User: The target is DNA recombination-mediator protein A from Caudoviricetes.

Target sequence: MKRIALIGSRETPVEYYPLMHAMGKYFSGLGIMAYSGGAPGPDEEFLRYYNKAYTRVIIPYNGFNNHFTSQEGVFLWDNLSNQAKIKSIIKARSVTSYYSNCKPIVQKLFSRNSMQILGLECMDPVDAVFFYAPESKFGKVSGGTRVAVEIARNANIPTYNLLNKNVYDRFAQKLLGAPSLDHLFGNS

Starting binder sequence: MLTFEEVKKKYGLPDDLTASQYFYLVVKVPDPEVRAALLKEARKRYREEHPTPDREFRLLQGD

In silico complex, binder last:
């Protein structure tokens, strides 16, 4: 695993943040390149302690959530190659039937989300996606995180939602040093 | 209305858990009242472990 996406819904409950910090430290220590969008919530929290040399944060405008192109690992979508931008739009449209009806800033957010999965040239897909977002029993991801997750799933890229307790428990037990307390809550 | 001390006694929680381990418990616990008491304790211990105020920790401190 050489490249990952670390993303999620800004509505993520704060109790998930310590694990996101720990996962970011873990992946960063392995030298894994992390893609994200710099949004509040998981985008920012996964990367809080990440080595900036191993981050690629794609922003829709300079200053987005205190992210500036002067910062290491921060890339403005508008500054990327025309071919990369065209590919990102095509991919966002492929999972968003109403793309043309969105305001220009929303179109840009969806298009930039493609690059979180496909890389800065849209030619280097990530090996896995780790995220948190609400998800229906039928696998429908809610919110803006949907675009990236659907692109990844259509490309057969593994996606790991921390909402799934099996995913959460594997990382939490390993990275938070949490003892197994399941017997305490399983018995109640 | 449930206090942390009542939760600690009821579930036999260890004395030496870190703030991150309390946030883990908040994720796992199904009872909303127990979860609320644990979240309050998680934030208290987070402030103790990070005594220098920092904007990046405010969400975990309850601000």
């Amino acid at each position: 695993m050489k490249r990952i996406a670390l993303i999620g819904s800004r509505e993520t409950p704060v109790e998930y943040y310590p694990l996101m910090h720990a996962m970011g430290k873990y992946f960063s220590g392995l030298g894994i390149m992390a893609y994200s969008g710099g949004a509040p919530g998981p985008d920012e929290e996964f990367l809080r302690y990440y080595n900036k040399a191993y981050t690629r944060v794609i922003i829709p405008y300079n200053g987005f959530n205190n992210h500036f192109t002067s910062q290491e690992g921060v890339f403005l979508w508008d500054n990327l190659s025309n071919q990369a931008k065209i590919k990102s739009i095509i991919k966002a449209r492929s999972v968003t039937s109403y793309y043309s009806n969105c305001k220009p800033i929303v179109q840009k957010l969806f298009s930039r989300n493609s690059m979180q999965i496909l890389g800065l040239e849209c030619m280097d897909p990530v090996d896995a996606v780790f995220f948190y977002a609400p998800e229906s029993k039928f696998g429908k991801v809610s919110g803006g995180t949907r675009v990236a997750v659907e692109i990844a799933r259509n490309a057969n890229i593994p996606t790991y939602n921390l909402l799934n307790k099996n995913v959460y428990d594997r990382f939490a037990q390993k990275l938070l040093g949490a003892p197994s307390l399941d017997h305490l809550f399983g018995n109640s | 209305m449930l206090t942390f001390e009542e939760v600690k006694k009821k579930y036999g929680l260890p004395d030496d858990l870190t703030a991150s381990q309390y946030f883990y418990l908040v994720v796992k616990v199904p009872d909303p009242e127990v979860r609320a008491a644990l979240l309050k304790e998680a934030r208290k211990r987070y402030r103790e472990e990070h005594p220098t105020p920092d904007r990046e920790f405010r969400l975990l401190q309850g601000d």

Every structure and every binding effect discussed here is a computer prediction, not a measurement. The first variant is V26E. How does it do?

Reply: It is a far poorer predicted binder. Val26 sits on the binder's helix 2 and rests against Glu15, in a helix of the target. With Glu26 the model finds no dependable placement for the binder, so no new contacts can be read. A likely reason is charge: the substitution brings a negative side chain up to the target's own negative Glu15. The starting design remains the best design so far.

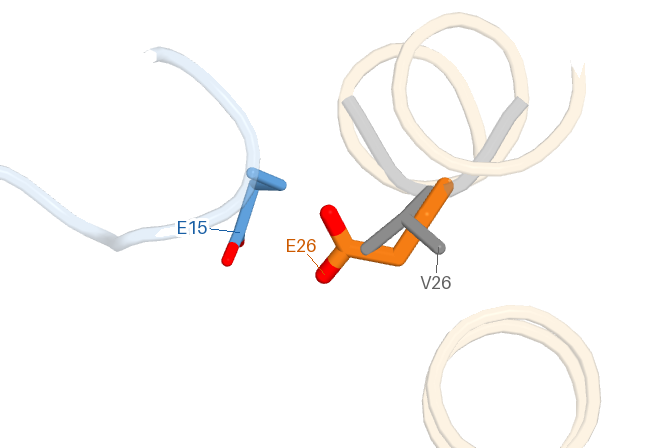
V26E on the binder, laid onto the earlier design's pose, with the old side chain in gray, the new one in orange and target Glu15 in blue. The close-ups each come from a single predicted structure, whose polar contacts are dashed; some don't hold up in repeat predictions, and the text doesn't count them.

User: What about its neighbor on helix 2, with V27Y?

Reply: Computed binding goes down by a large margin. Val27 packs on target Glu15, Tyr16 and Tyr168, and its backbone hydrogen-bonds to target Lys165. Once Tyr27 is in place, the predicted pose can't be trusted, so what replaces those contacts is unknown. Tyrosine is much larger than valine, and the probable problem is that the space among these target residues suits only a small side chain. The starting design is still the one to build on.

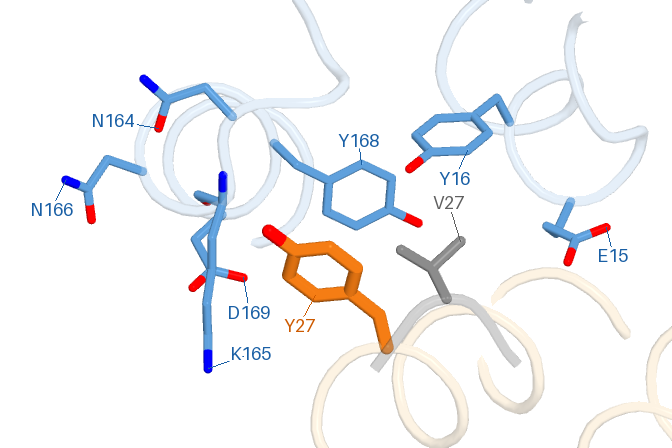
V27Y on the binder, with target residues including Glu15, Tyr16, Lys165 and Tyr168.

User: Next is F23T, also on helix 2.

Reply: This variant ranks far lower. Phe23 lies against target Glu15 and Pro18, giving that part of the target helix a broad, greasy surface to rest on. The model has no reliable pose for the Thr23 version. Threonine is smaller and more polar than phenylalanine, so it probably can't cover the same area. The best design so far is unchanged.

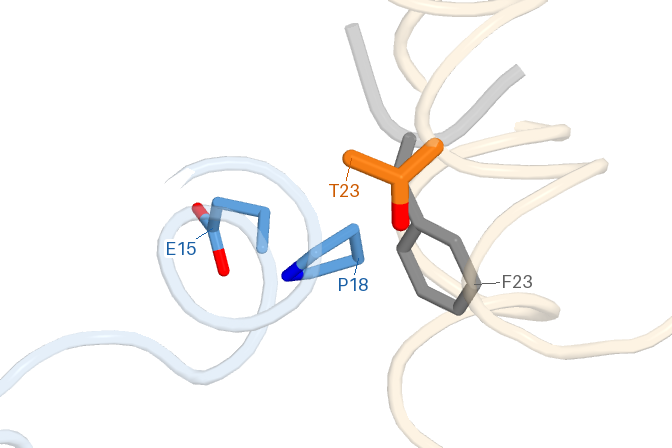
F23T on the binder, with target Glu15 and Pro18.

User: Now two substitutions together, both in loops of the binder: V29A + R55E.

Reply: The pair is a better predicted binder, and it becomes the best design so far. Val29 packs on target Phe185, while the smaller Ala29 only grazes it. Position 55 has no lasting contact with the target as either Arg or Glu. Other parts of the interface shift: Leu17 and Gln21 now pack on target Leu181, and Tyr24 hydrogen-bonds to target Asp182. In exchange, Val27 loses its backbone hydrogen bond to Lys165, Glu56 loses its packing on Arg48, and Leu60 loses Val14. The new contacts around Leu181 may account for the gain, but the prediction can't say which substitution matters.

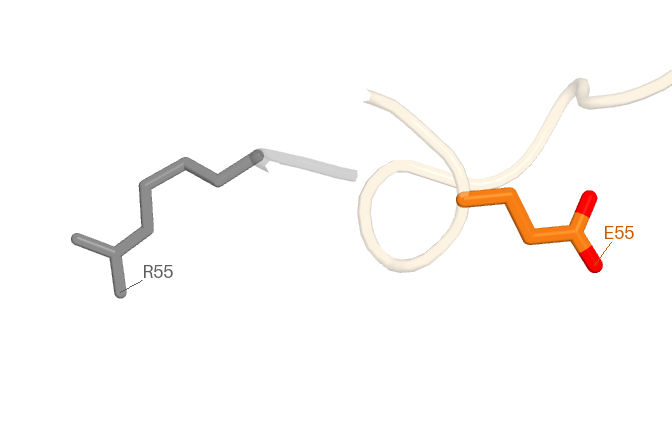
R55E on the binder, with the old binder laid onto the new pose and no target residue close enough to be drawn.

User: Keeping Ala29 and Glu55, what does F57R + Q61F do, near the end of the chain?

Reply: The variant ranks level with the best design so far, which therefore stays as it is. Neither Phe57 nor Gln61 holds a steady contact with the target in that design, and neither do Arg57 and Phe61. The one change nearby is that Leu59 stops packing on target Val14. Two positions with little hold on the target would be expected to tolerate even large changes of character, and that is what is predicted here.

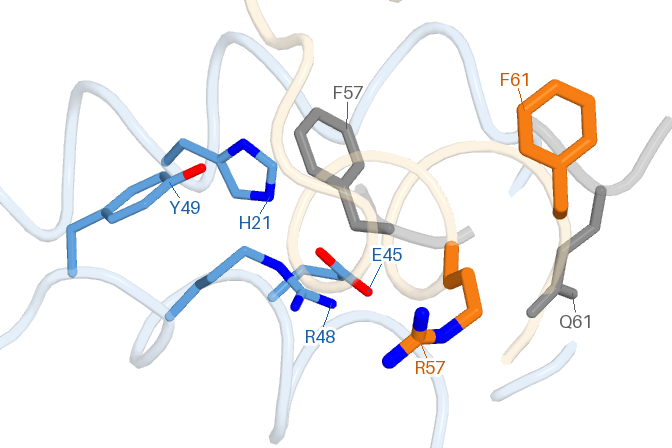
F57R + Q61F on the binder, with target His21, Glu45, Arg48 and Tyr49.

User: And A29M + L59R, again two loop positions?

Reply: There is a large predicted loss. Ala29 only brushes target Phe185, but Leu59 packs on target Val14 and Tyr17. With Met29 and Arg59 the model no longer settles on a believable pose. Arg59 puts a charge where a greasy side chain had been, which is a plausible cause, although Met29 came with it and can't be cleared. The best design so far keeps Ala29 and Leu59.

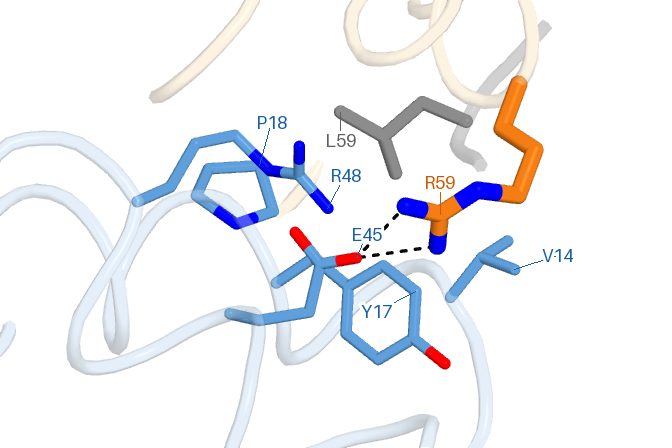
L59R on the binder, with target Val14, Tyr17, Pro18, Glu45 and Arg48.

User: Next, Y11F + Y24V, one on helix 1 and one on helix 2.

Reply: Computed binding goes up by a wide margin, and this variant is the new best design so far. Phe11 packs on target Phe185 just as Tyr11 does. Val24 keeps target Tyr168 and Ala178 but gives up Ala172, Leu181 and the hydrogen bond to Asp182. Elsewhere, Leu13 gains packing on Leu184 and Phe185, and Ser20 on Leu176, while Leu17 and Gln21 let go of Leu181. The smaller Val24 may let the binder sit better against this end of the target, but the contacts alone don't settle that, nor do they divide the credit between the two substitutions.

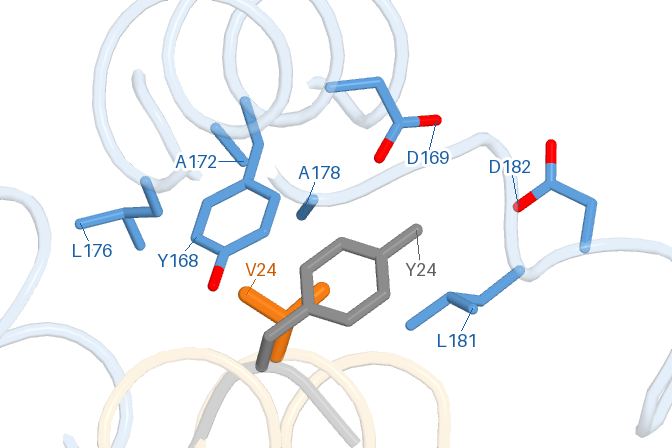
Y24V on the binder, with target residues including Tyr168, Ala172, Ala178, Leu181 and Asp182.

User: What if position 11 goes back, in F11Y + R58K?

Reply: No real change is predicted, so Phe11 and Arg58 stay. Tyr11 packs on target Phe185 as Phe11 does. In the loop, Arg58 forms salt bridges with target Glu44 and Glu45, though it also sits near the like-charged Arg48; Lys58 makes no steady contact at all. Glu56 picks up Arg48 and Leu60 picks up Pro18, while Leu59 drops Tyr17 and Pro18. The gains and losses seem to balance. The result also hints that Y11F added little to the previous improvement, though R58K could be masking an effect.

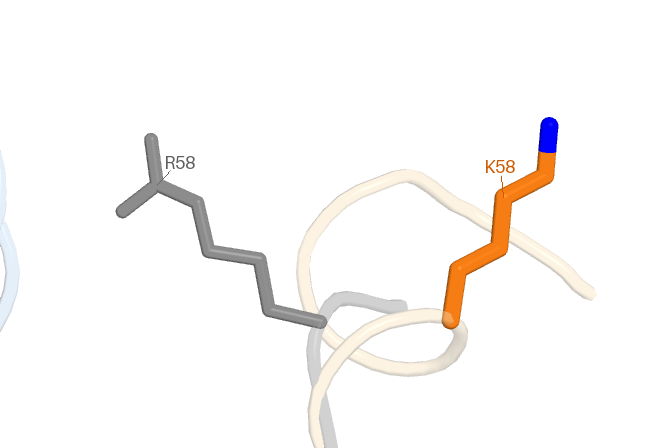
R58K on the binder, with the old binder laid onto the new pose and no target residue close enough to be drawn.

User: Back to helix 2 with F23H + V26M.

Reply: It ranks far worse. In the best design so far, Phe23 packs on target Glu15 and Pro18, and Val26 also rests on Glu15. Neither His23 nor Met26 can be placed with any confidence. Histidine is smaller and more polar than phenylalanine, which may weaken the cover over Pro18, but the two substitutions can't be told apart. Phe23 and Val26 are kept.

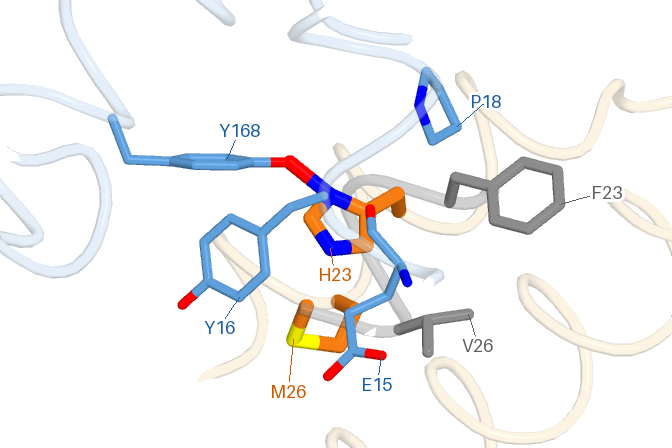
F23H + V26M on the binder, with target Glu15, Tyr16, Pro18 and Tyr168.

User: How about S20T + L25F, on the same helix?

Reply: This is a poorer predicted binder, so the best design so far holds. Thr20 packs on target Leu176 as Ser20 does. Leu25 touches both Leu181 and Phe185 of the target, whereas Phe25 keeps only Leu181. Lys28 gains packing on Asp169 and Leu60 gains Pro18, but Leu13 loses Leu184, Gln21 loses Ala178, and Arg58 loses its salt bridge with Glu44. The larger, flatter Phe25 perhaps fits less well between Leu181 and Phe185, though S20T may share the blame.

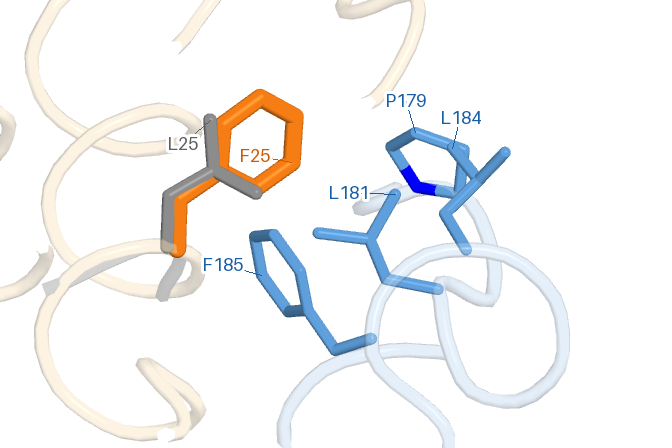
L25F on the binder, with target Pro179, Leu181, Leu184 and Phe185.

User: Then a single substitution, Q61L, near the end of the chain.

Reply: Predicted binding barely moves, and Gln61 stays. Neither Gln61 nor Leu61 has a lasting contact with the target. Around it, Pro14 gains packing on Leu184, Val24 on Leu181, and Glu56 a salt bridge with Arg48. Against that, Glu56 loses its hydrogen bond to Tyr49, and Arg58 its salt bridges with Glu44 and Glu45. A side chain that doesn't reach the target has little direct influence, which fits the flat result.

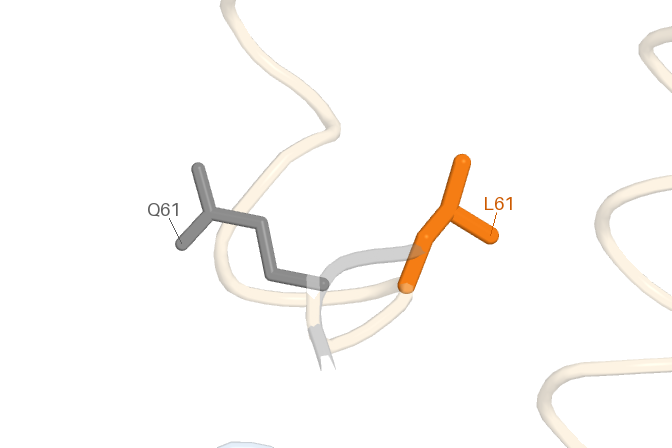
Q61L on the binder, with no target residue close enough to be drawn.

User: What does Q21A + L39I do, on helices 2 and 3?

Reply: It ranks lower. The Gln21 side chain hydrogen-bonds to the backbone of target Leu176 and Gly177 and packs on Ala178; Ala21 merely skims Leu181. Leu39 packs on target Val14, and Ile39 makes only faint contact with Val14 and Glu15. Alanine has no polar group to replace those hydrogen bonds, a reasonable explanation for at least part of the loss, but L39I may contribute too. The best design so far keeps Gln21 and Leu39.

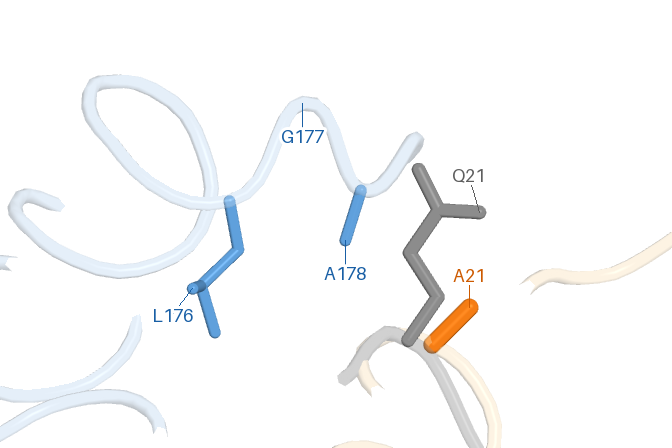
Q21A on the binder, with target Leu176, Gly177 and Ala178.

User: And F23W + K28E?

Reply: The predicted loss is large. Lys28, on helix 2, forms salt bridges with target Asp169 and Asp182 and also packs on Phe185. Phe23 covers Glu15 and Pro18. With both replaced, the binder has no pose worth trusting. Glu28 would turn attraction to the two aspartates into repulsion, a strong candidate for the cause, but Trp23 changes at the same time. Phe23 and Lys28 remain.

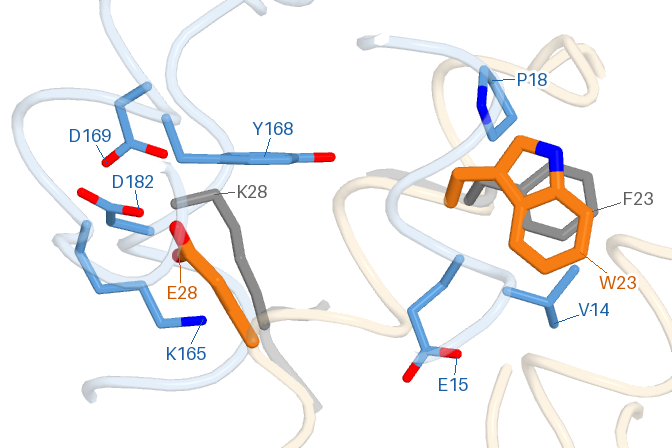
F23W + K28E on the binder, laid onto the earlier design's pose, with target residues including Glu15, Pro18, Asp169 and Asp182.

User: Position 39 again, this time alone: L39F.

Reply: It comes out about even with the best design so far, which keeps Leu39. Phe39 packs on target Val14, as Leu39 does. Val24 gains Ala172 and Leu181, and Glu56 gains a salt bridge with Arg48; Leu13 loses Phe185, Gln21 loses Ala178, and Glu56 loses its hydrogen bond to Tyr49. Both side chains are large and greasy, which probably explains why Val14 accepts either.

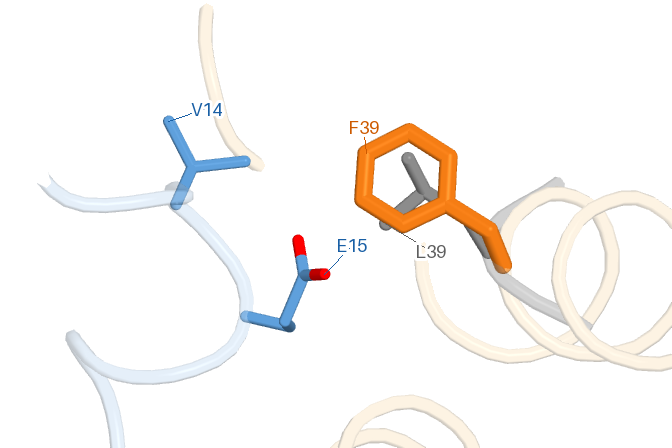
L39F on the binder, with target Val14 and Glu15.

User: Next is F11N + F23M.

Reply: This variant ranks far below the best design so far, which is retained. Phe11 packs on target Phe185, and Phe23 on Glu15 and Pro18. The model offers no credible arrangement once Asn11 and Met23 are in. Asparagine is polar and poorly suited to resting on Phe185, while Met23 gives up the aromatic ring; either could be responsible.

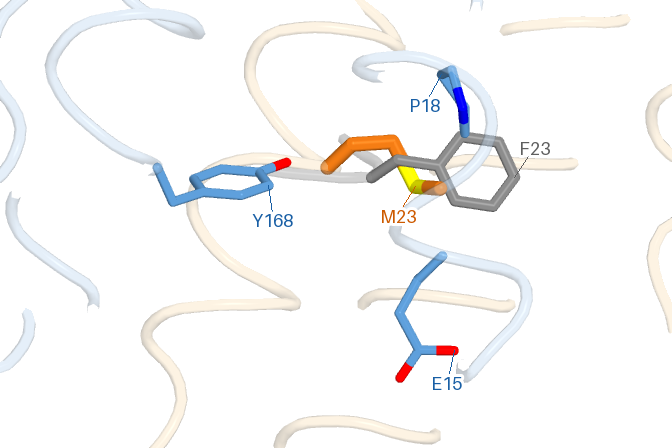
F23M on the binder, with target Glu15, Pro18 and Tyr168.

User: And L25K + V27A, in the middle of helix 2?

Reply: Computed binding goes down sharply. Leu25 packs on target Leu181 and Phe185, and Val27 on Glu15, Tyr16 and Tyr168. With Lys25 and Ala27 no firm pose emerges. Lys25 would set a positive charge against a greasy patch, the likelier culprit on chemical grounds, yet Ala27 also fills less space and its share is unknown. Leu25 and Val27 are kept.

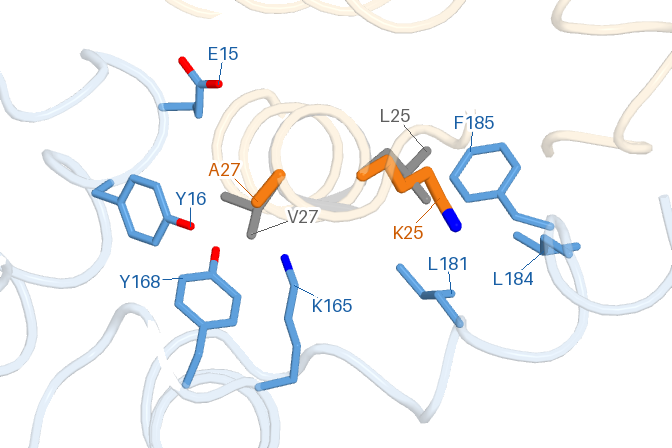
L25K + V27A on the binder, laid onto the earlier design's pose, with target residues including Tyr16, Tyr168, Leu181 and Phe185.

User: In the loop near the end of the chain, what about R58K + L59Y?

Reply: A predicted loss, so the best design so far is unchanged. Arg58 has salt bridges with target Glu44 and Glu45, and Lys58 has no steady contact. Leu59 packs on Val14, Tyr17 and Pro18; Tyr59 keeps the first two, swaps Pro18 for Glu45, and hydrogen-bonds to Glu45 and Arg48. Glu56 gains a salt bridge with Arg48 but loses its hydrogen bond to Tyr49, and Phe57 gains His21 and Arg48. With so many contacts added, the list doesn't explain the lower rank.

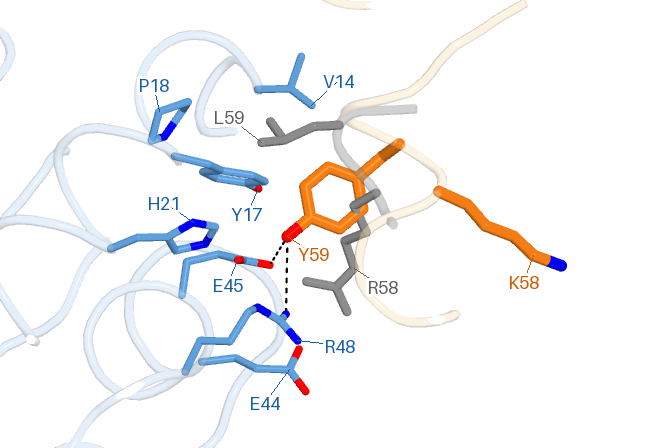
R58K + L59Y on the binder, with target residues including Val14, Tyr17, Glu45 and Arg48.

User: Now A37V, on helix 3.

Reply: It is a better predicted binder and becomes the best design so far. Neither Ala37 nor Val37 has a lasting contact with the target. Val24 gains packing on Leu181 and Leu60 on Pro18, while Arg58 gives up its salt bridges with Glu44 and Glu45 along with its closeness to Arg48. Any benefit must be indirect, and the contacts don't show how it arises.

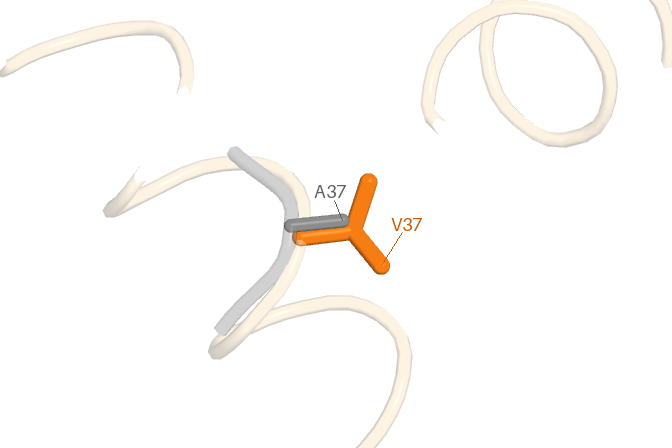
A37V on the binder, with no target residue close enough to be drawn.

User: Which design ends up best overall, and how does it compare with the start?

Reply: The A37V variant does. It carries Y11F, Y24V, V29A, A37V and R55E, and it ranks far better than the starting design, with a confidently predicted interface.

Final binder sequence: MLTFEEVKKKFGLPDDLTASQYFVLVVKAPDPEVRAVLLKEARKRYREEHPTPDEEFRLLQGD

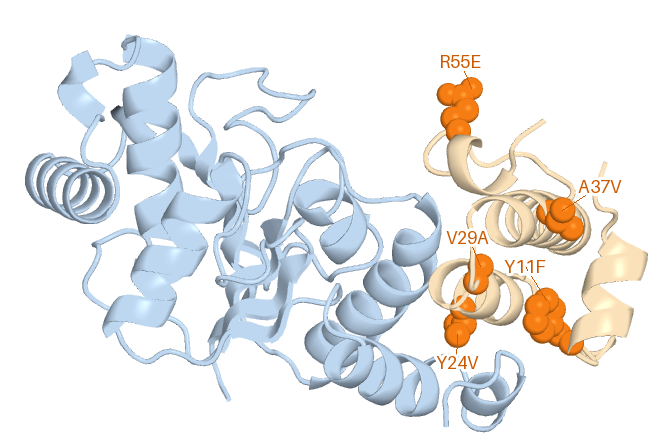
The whole final complex, with the target in pale blue, the binder in pale orange and the side chains that differ from the start as orange spheres.

User: So what does this target want from a binder?

Reply: The predictions favor a helix 2 that presents a mostly greasy face with a few well-placed polar groups. Phe23 belongs over target Glu15 and Pro18: Thr alone is far worse, and His, Trp and Met all fail in company with other substitutions. Beside it, Val26 should stay uncharged, since Glu there faces target Glu15. Val27 suits its place among Glu15, Tyr16 and Tyr168, where Tyr appears too big; Ala also fared badly, but only alongside L25K.

Toward target Leu181 and Phe185, Leu25 is the safest choice, as the variants with Phe or Lys there both rank lower, each with a second substitution. Position 24 seems to prefer a compact Val to Tyr, though that gain arrived together with Y11F. At position 11 an aromatic side chain suits Phe185, with Phe and Tyr looking interchangeable.

The polar needs are specific. Lys28 answers target Asp169 and Asp182, so a negative charge there is best avoided, and Gln21 reaches the backbone of Leu176 and Gly177. Both lessons rest on paired substitutions.

At the other edge, near Val14, Tyr17 and Pro18, the predictions favor leucine at 59 over Arg or Tyr, again from pairs, while position 39 accepts Leu or Phe. Positions 57 and 61 tolerate change, and the salt bridges of Arg58 look dispensable. Finally, A37V is a reminder that a residue with no contact of its own can still shift the prediction, so positions away from the interface also merit testing.